# Side-chain substitutions in a minibinder against a Paenibacillus VOC domain protein

The binding site on this VOC domain-containing protein from Paenibacillus mixes two kinds of chemistry. Its strands and loops place aliphatic and aromatic side chains close to acidic ones, so a binder must cover nonpolar surface without burying charges that lack a partner.

Target: MRVHHFSLEVQDLEQSVAFYERLLGFVPESRLLLDGERIAFLKLGAARLELVQPAALASASSQSEASASAAPTTGARLLQTHMAFEVDDLRAAIDPLLHAGCVLVEGPSLLANGWSNVFLDGLNGERLEFVELKKFDK

Starting binder: MTLDEEIQELMDQIYREAHEKYGSAGKSFARQVIHNLQMEYGKSGTPESKRELIEQLEEVLRRVRQ

Computed backbone of the complex, before any changes:
């Protein structure tokens, strides 16, 4: 098992890129614009950092009535952070975590290039991603 | 349409369709794959490298649609 990348949602992409580059020594590698989301990839040694600025309007399309309207504190668009781990065997990696009390959030999903991934919440609510990469040794 | 416009349209399609089919896992996959392809094929900025990038993005889109 090894770390594949860190992902962080940010409110101001260029401010965050400048922060990680100037103060933490990350090297910017690429920028993408994908369906209105702005993404930057940065590197420090073996570490890959992905910064994601959500679209300014994630189309606040309809919220169905929420039966329990305990309003989130202060308008609640919390920016998300997660670690992603590369694993050799997805099931073998996550089964012990599930038995320890981690919560399956999404997946496993078999993706277009033979990658599989899954999202768990850790014991403290931290979002974790596990990625099994297709391995061809020939 | 320019090569750059075609590249951007393919990336947007991959992102939307991966998200629709696989949720947050699809978006994470798409960002990583597109970044890797940009690093491998997009550095030189020549029309030839852009056509190669287009071919790779088209293959990703086909696989997402399967």
């Amino acid at each position: 098992m090894r770390v594949h990348h860190f992902s962080l949602e940010v409110q101001d992409l260029e401010q965050s890129v400048a922060f990680y580059e100037r103060l933490l020594g990350f090297v910017p590698e690429s920028r993408l614009l994908l369906d209105g989301e702005r993404i930057a990839f940065l590197k420090l040694g073996a570490a890959r950092l992905e910064l994601v600025q959500p679209a300014a309007l994630a189309s606040a399309s309809s919220q169905s009535e929420a039966s329990a309207s305990a309003a989130p504190t202060t308008g609640a668009r919390l920016l998300q952070t997660h670690m992603a781990f590369e694993v050799d065997d997805l099931r073998a990696a996550i089964d012990p975590l599930l038995h320890a009390g981690c919560v399956l959030v999404e997946g496993p999903s078999l993706l277009a290039n033979g990658w599989s991934n899954v999202f768990l919440d850790g014991l403290n609510g931290e979002r974790l991603e596990f990625v099994e990469l297709k391995k061809f040794d020939k | 349409m320019t090569l750059d416009e075609e590249i951007q349209e393919l990336m947007d399609q991959i992102y939307r369709e991966a998200h629709e089919k696989y949720g947050s896992a699809g978006k994470s996959f798409a960002r990583q794959v597109i970044h890797n392809l940009q690093m491998e094929y997009g550095k030189s900025g020549t029309p030839e490298s852009k056509r190669e990038l287009i071919e790779q993005l088209e293959e990703v889109l086909r696989r997402v649609r399967q």

The binder has 66 residues in three helices. Helix 1 initially lies along target L33 to E37, while helix 2 reaches target residues including H5, F41 and E50. All structures and binding changes here are computational predictions, not measurements. Every mutation is in the binder, and each mutant is compared with the template, the best design up to that point.

## 1. N36G

N36G leaves predicted binding essentially unchanged. In helix 2, N36 hydrogen-bonds to target R48, whereas glycine makes no lasting contact. That bond therefore appears dispensable, and the starting design remains the template.

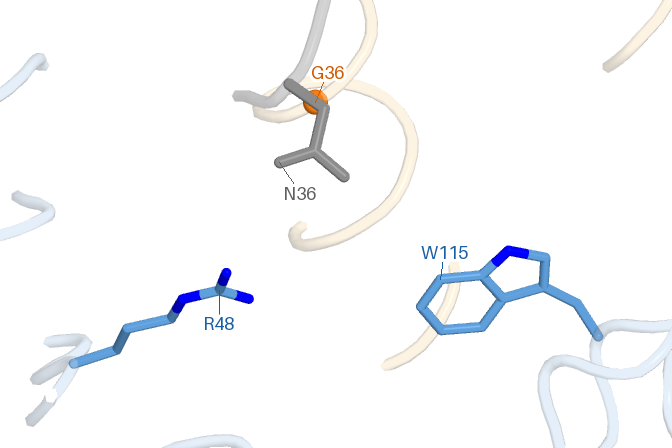
N36G near target R48 and W115, with the old side chain in gray, the new in orange and target residues in blue. Here and below, any dashes link polar atoms that lie close in one sampled model; some don't hold up in repeat predictions, and the text doesn't count them.

## 2. F29Y/R31I

F29Y/R31I is expected to be a weaker binder. Both positions lie in helix 2. F29 has no steady target contact, but R31 packs against target I39, E50 and V52 and forms a salt bridge with E50. Isoleucine cannot pair with a carboxylate, which may explain the decline, although the mutant has no reliable pose and the tyrosine could contribute.

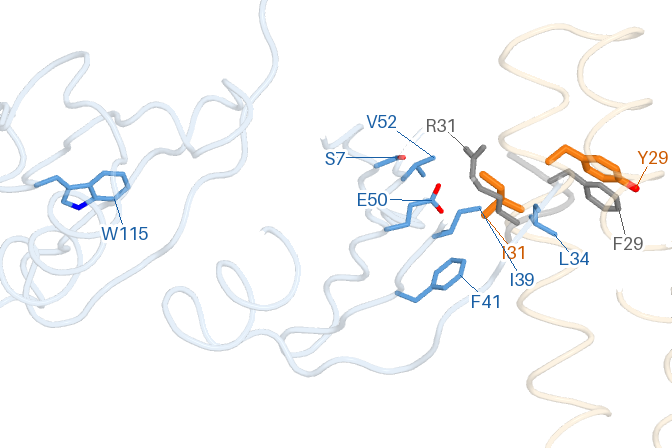
R31I and F29Y, with target residues including I39, E50 and V52.

## 3. F29I/R31Q/M39F

F29I/R31Q/M39F scores far below the template. Glutamine keeps position 31 polar but removes the charge that pairs with target E50. Farther along helix 2, a rigid ring replaces the flexible M39, which rests on target E29. No binding mode is confidently predicted, and the three effects cannot be separated.

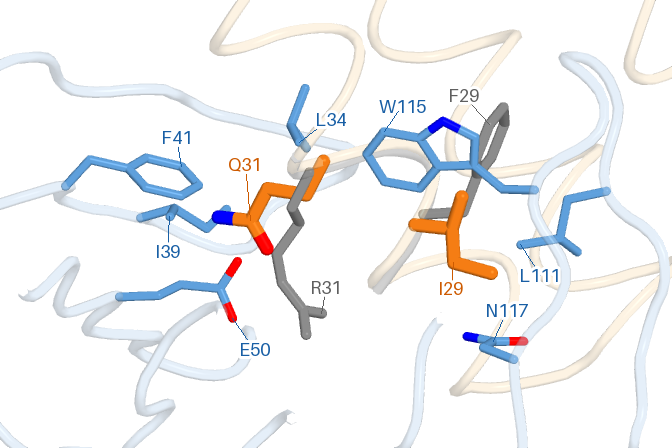
R31Q and F29I superimposed on the template's pose, near target I39, E50 and L111.

## 4. F29Y/R31K/N36M

Predicted binding is weaker for F29Y/R31K/N36M. Lysine retains the charge of R31 but lacks its flat guanidinium group, which can both pack and donate several hydrogen bonds. Charge alone may thus be insufficient beside target E50. However, the pose is uncertain, F29Y is again present, and methionine cannot reproduce the N36 bond to target R48.

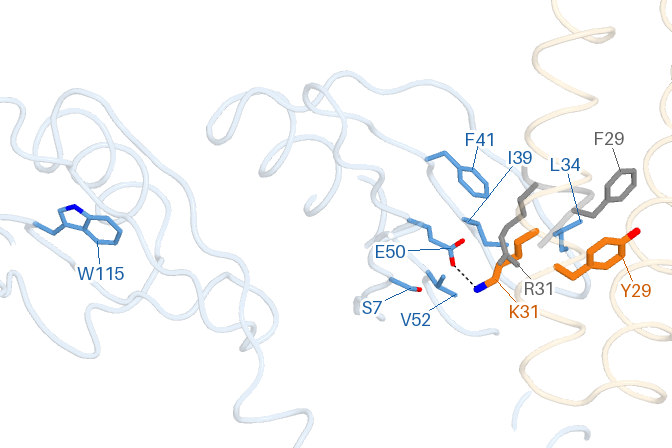
R31K and F29Y, with target residues including F41, E50 and W115.

## 5. Y15E/F29G

Y15E/F29G is predicted to diminish binding sharply, and it yields no dependable pose. In helix 1, Y15 packs on target L34 and E37 and hydrogen-bonds to E37. Glutamate removes the ring and would bring a negative charge toward an acidic loop, a plausible source of repulsion. Glycine at position 29 may also destabilize helix 2.

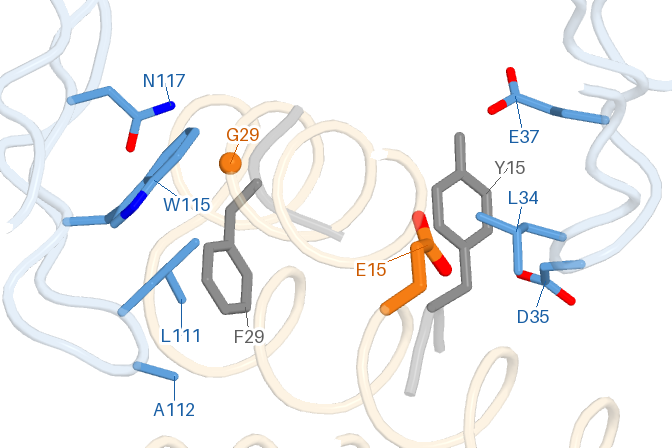
Y15E and F29G, with target residues including L34, D35 and E37.

## 6. A25K/K27H

A25K/K27H is expected to be a much weaker binder. Early in helix 2, A25 has no steady target contact, while K27 forms a salt bridge with target E37. Histidine is shorter and mostly uncharged, so it probably cannot sustain that pairing. With the docking unresolved, the added bulk at position 25 is an equally open explanation.

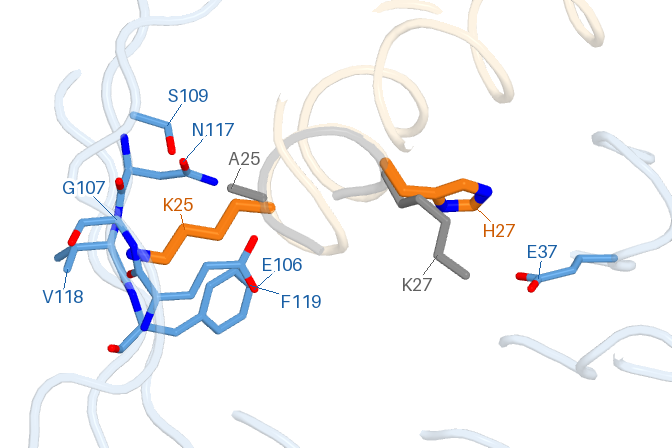
K27H and A25K overlaid on the template's pose, near target E37, E106 and F119.

## 7. S28Q/R31K/H35S

S28Q/R31K/H35S scores well below the template. These mutations run along one face of helix 2, where S28 only grazes target H5, R31 pairs with target E50, and H35 hydrogen-bonds to target S30 while packing on F41. Serine is probably too short to fill both roles of histidine, but without a reliable pose no single cause can be assigned.

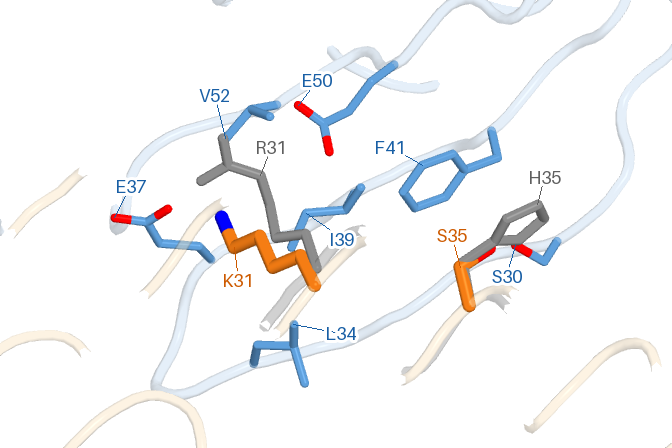
R31K and H35S placed on the template's pose, beside target S30, F41 and E50.

## 8. S24E/F29L/E58R

S24E/F29L/E58R is predicted to boost binding greatly. None of the three original residues holds a steady contact with the target. Now L29 packs against target S109, L111, S116 and N117, and E24 makes a backbone hydrogen bond to target E106. R58, in helix 3, remains out of contact.

Neighboring binder residues also engage: Y22 packs on target S109, A25 packs on target E106, and the G26 backbone bonds to S109. Leucine may fit where phenylalanine does not, letting the start of helix 2 settle onto these strands, although no mutant isolates its effect. All three mutations enter the template.

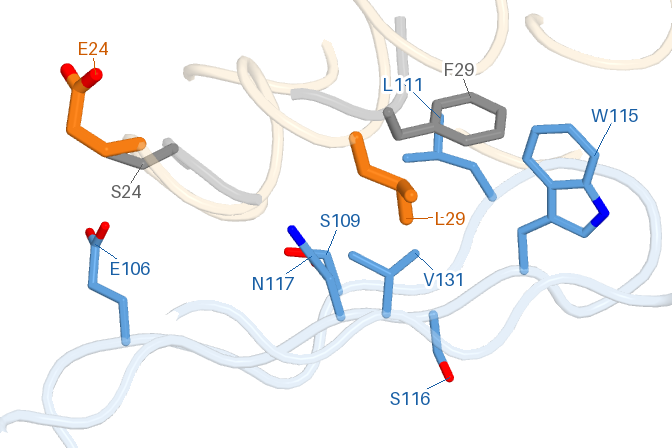
F29L and S24E, with target residues including E106, S109, L111 and N117.

## 9. A18S/A25I

Predicted binding is much weaker with A18S/A25I. In helix 1, serine loses the marginal contact of A18 with target L111. I25 packs on target E106, S109, N117 and F119, but the backbone hydrogen bonds of A25 to E106 and N117 disappear. Binder G26 and L29 also lose contacts with target S109, and S28 with target F119. The larger side chain likely props the helix away from the strands.

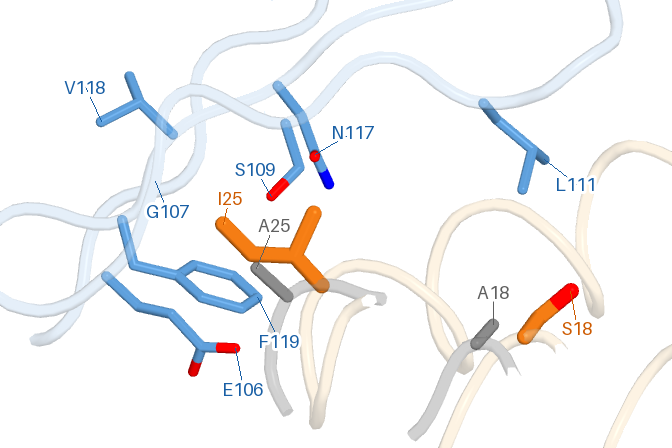
A25I and A18S, with target residues including E106, S109, N117 and F119.

## 10. I34L

I34L is expected to be a stronger binder. In helix 2, isoleucine packs on target L32 and L34. Leucine keeps only the contact with target L34, while binder M11 now reaches target L32. Moving the side-chain branch away from the backbone may suit the helix and let this nonpolar cluster repack. I34L is carried forward.

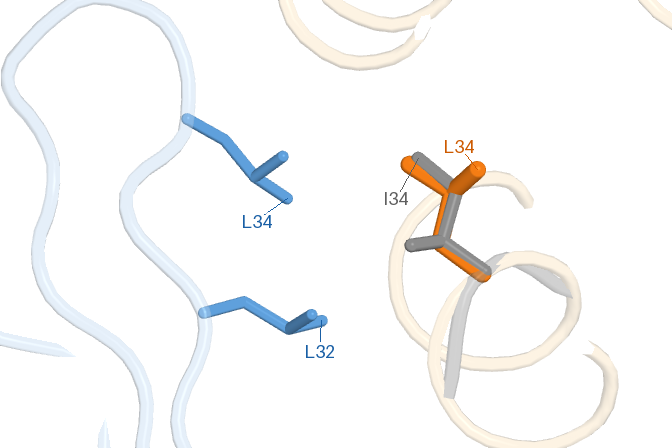
I34L beside target L32 and L34.

## 11. V64F

V64F scores far below the template. Both valine and phenylalanine pack on target L111 from helix 3, but in the mutant, binder N36 loses its packing on target W115. The ring may be too bulky here, though this small change in contacts does not fully explain so large a decline.

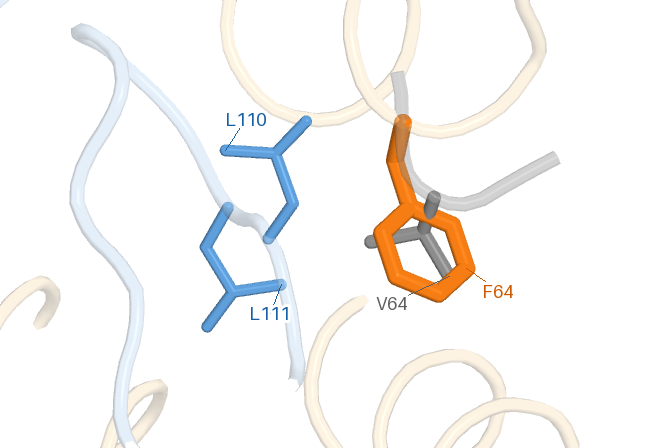
V64F beside target L110 and L111.

## 12. D12N/N36G

D12N/N36G is predicted to boost binding. In helix 1, N12 preserves the hydrogen bond of D12 to the backbone of target D35 while removing a negative charge near that acidic residue. G36 gives up contacts with target R48 and W115 and only brushes F136, and binder Q32 loses its bonds to target H5 and R48 and its packing on F41.

Reduced repulsion is a plausible reason for the gain, since N36G alone makes little difference in mutant 1, albeit on an earlier template. Both mutations are retained.

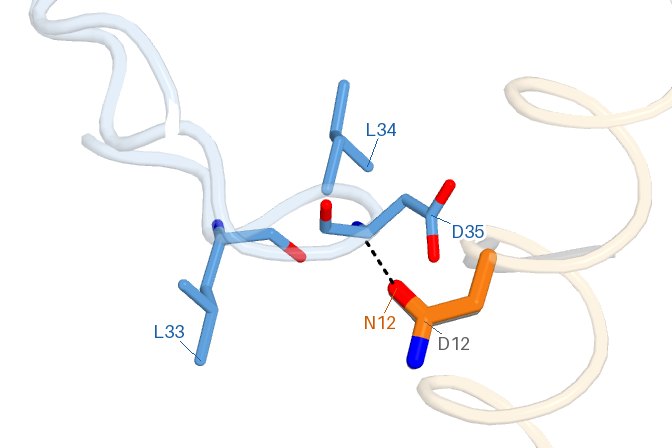
D12N beside target L33, L34 and D35.

## 13. R16K/K27L/Q32E

R16K/K27L/Q32E is expected to be a far weaker binder, with no settled pose. In the template, R16 forms a salt bridge with target D35, K27 forms one with target E37, and Q32 packs on target H5 and hydrogen-bonds to E50. Lysine could preserve the first pairing, but leucine cannot keep the second, and E32 would face another carboxylate. Poorer charge complementarity is the likely cause.

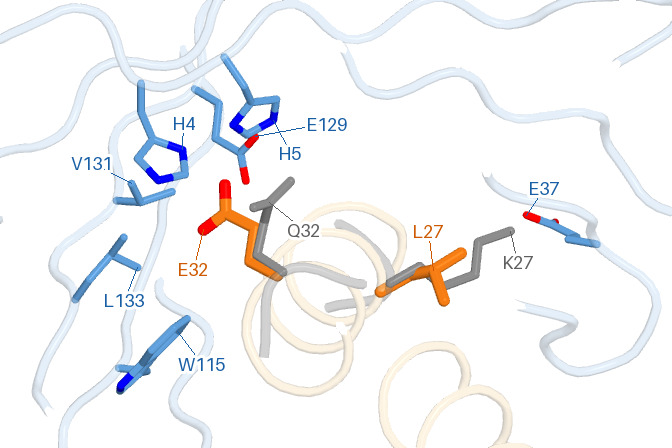
Q32E and K27L mapped onto the template's pose, near target H5, E37 and E129.

## 14. E24A/L29K/A30L

E24A/L29K/A30L is predicted to diminish binding severely. The pose shifts, and none of the three new residues stays in contact. Position 24 loses its backbone bond to target E106, position 30 its light touch on target L111, and position 29 its packing on target S109, L111, W115, S116 and N117. Contacts from binder Y22 and A25 go as well. Lysine would be costly to bury in the leucine's place, and L30 may add crowding.

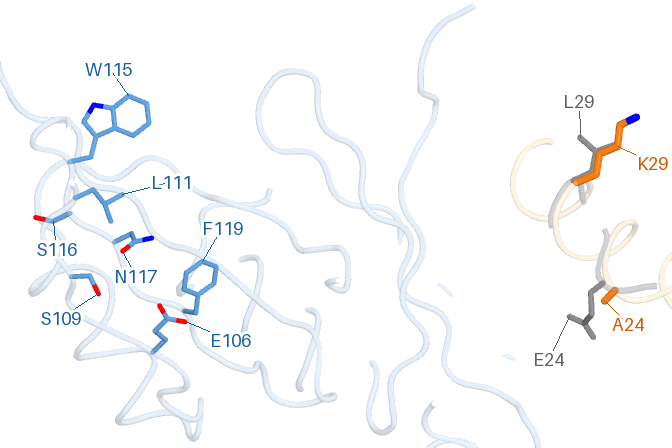
L29K and E24A, with target residues including E106, L111 and W115.

## 15. Y22R/L37A/V64Q

Predicted binding is far weaker for Y22R/L37A/V64Q. In the template, Y22 of helix 1 packs on target S109 and L110 and bonds to the L110 backbone, L37 of helix 2 packs on target F136, and V64 rests on target L111. All these contacts vanish as the binder shifts, and binder E24 and A25 release target E106. New contacts from Q32 to target H4 and from H35 to target E29 apparently cannot offset the lost nonpolar packing.

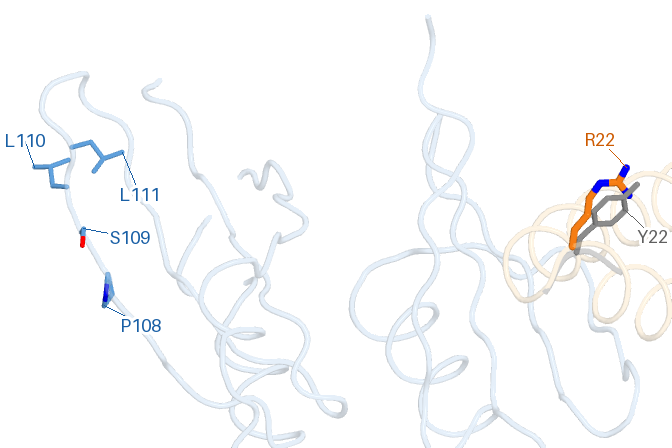
Y22R beside target P108, S109, L110 and L111.

## 16. E40V

E40V scores well below the template. In helix 2, E40 makes only glancing contact with target F136 and K138, and valine makes no steady contact. Binder A25 also loses its packing on target F119, and V60 on target A112. Lost attraction to K138 or valine's poorer helix propensity could contribute, but the contacts alone do not account for the size of the effect.

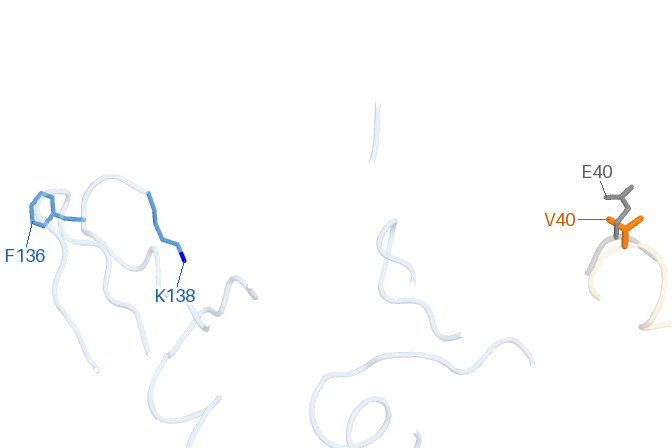
E40V near target F136 and K138.

## The best design

The best design is mutant 12, which carries D12N/S24E/F29L/I34L/N36G/E58R. It is expected to be a much stronger binder than the starting design, and its interface is modelled with confidence.

Final binder: MTLDEEIQELMNQIYREAHEKYGEAGKSLARQVLHGLQMEYGKSGTPESKRELIEQLREVLRRVRQ

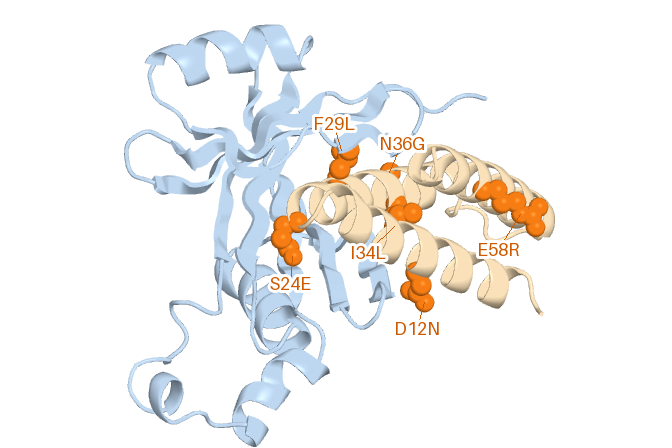
The final complex, with the target in pale blue, the binder in pale orange and side chains that differ from the start as orange spheres.

## What the predictions favor at this site

The predictions favor positive or neutral polar groups opposite the target's acids: binder R16 and N12 at D35, K27 and Y15 at E37, and R31 and Q32 at E50. Binder H35 supplies both a hydrogen bond to target S30 and a ring against F41.

Nonpolar contacts appear to need a close fit. Binder M11 and L34 cover the leucines at target positions 32 and 34, while Y22, L29, V33 and V64 pack on the surface spanning target S109 to N117. A small residue at position 25 seems to let the start of helix 2 approach closely enough for backbone hydrogen bonds.

The models argue against phenylalanine at binder position 64 and valine at 40, each tested alone. Evidence from combined mutations also discourages bulk at 25, acids at 15 or 32, lysine at 29, and replacement of Y22, K27 or R31.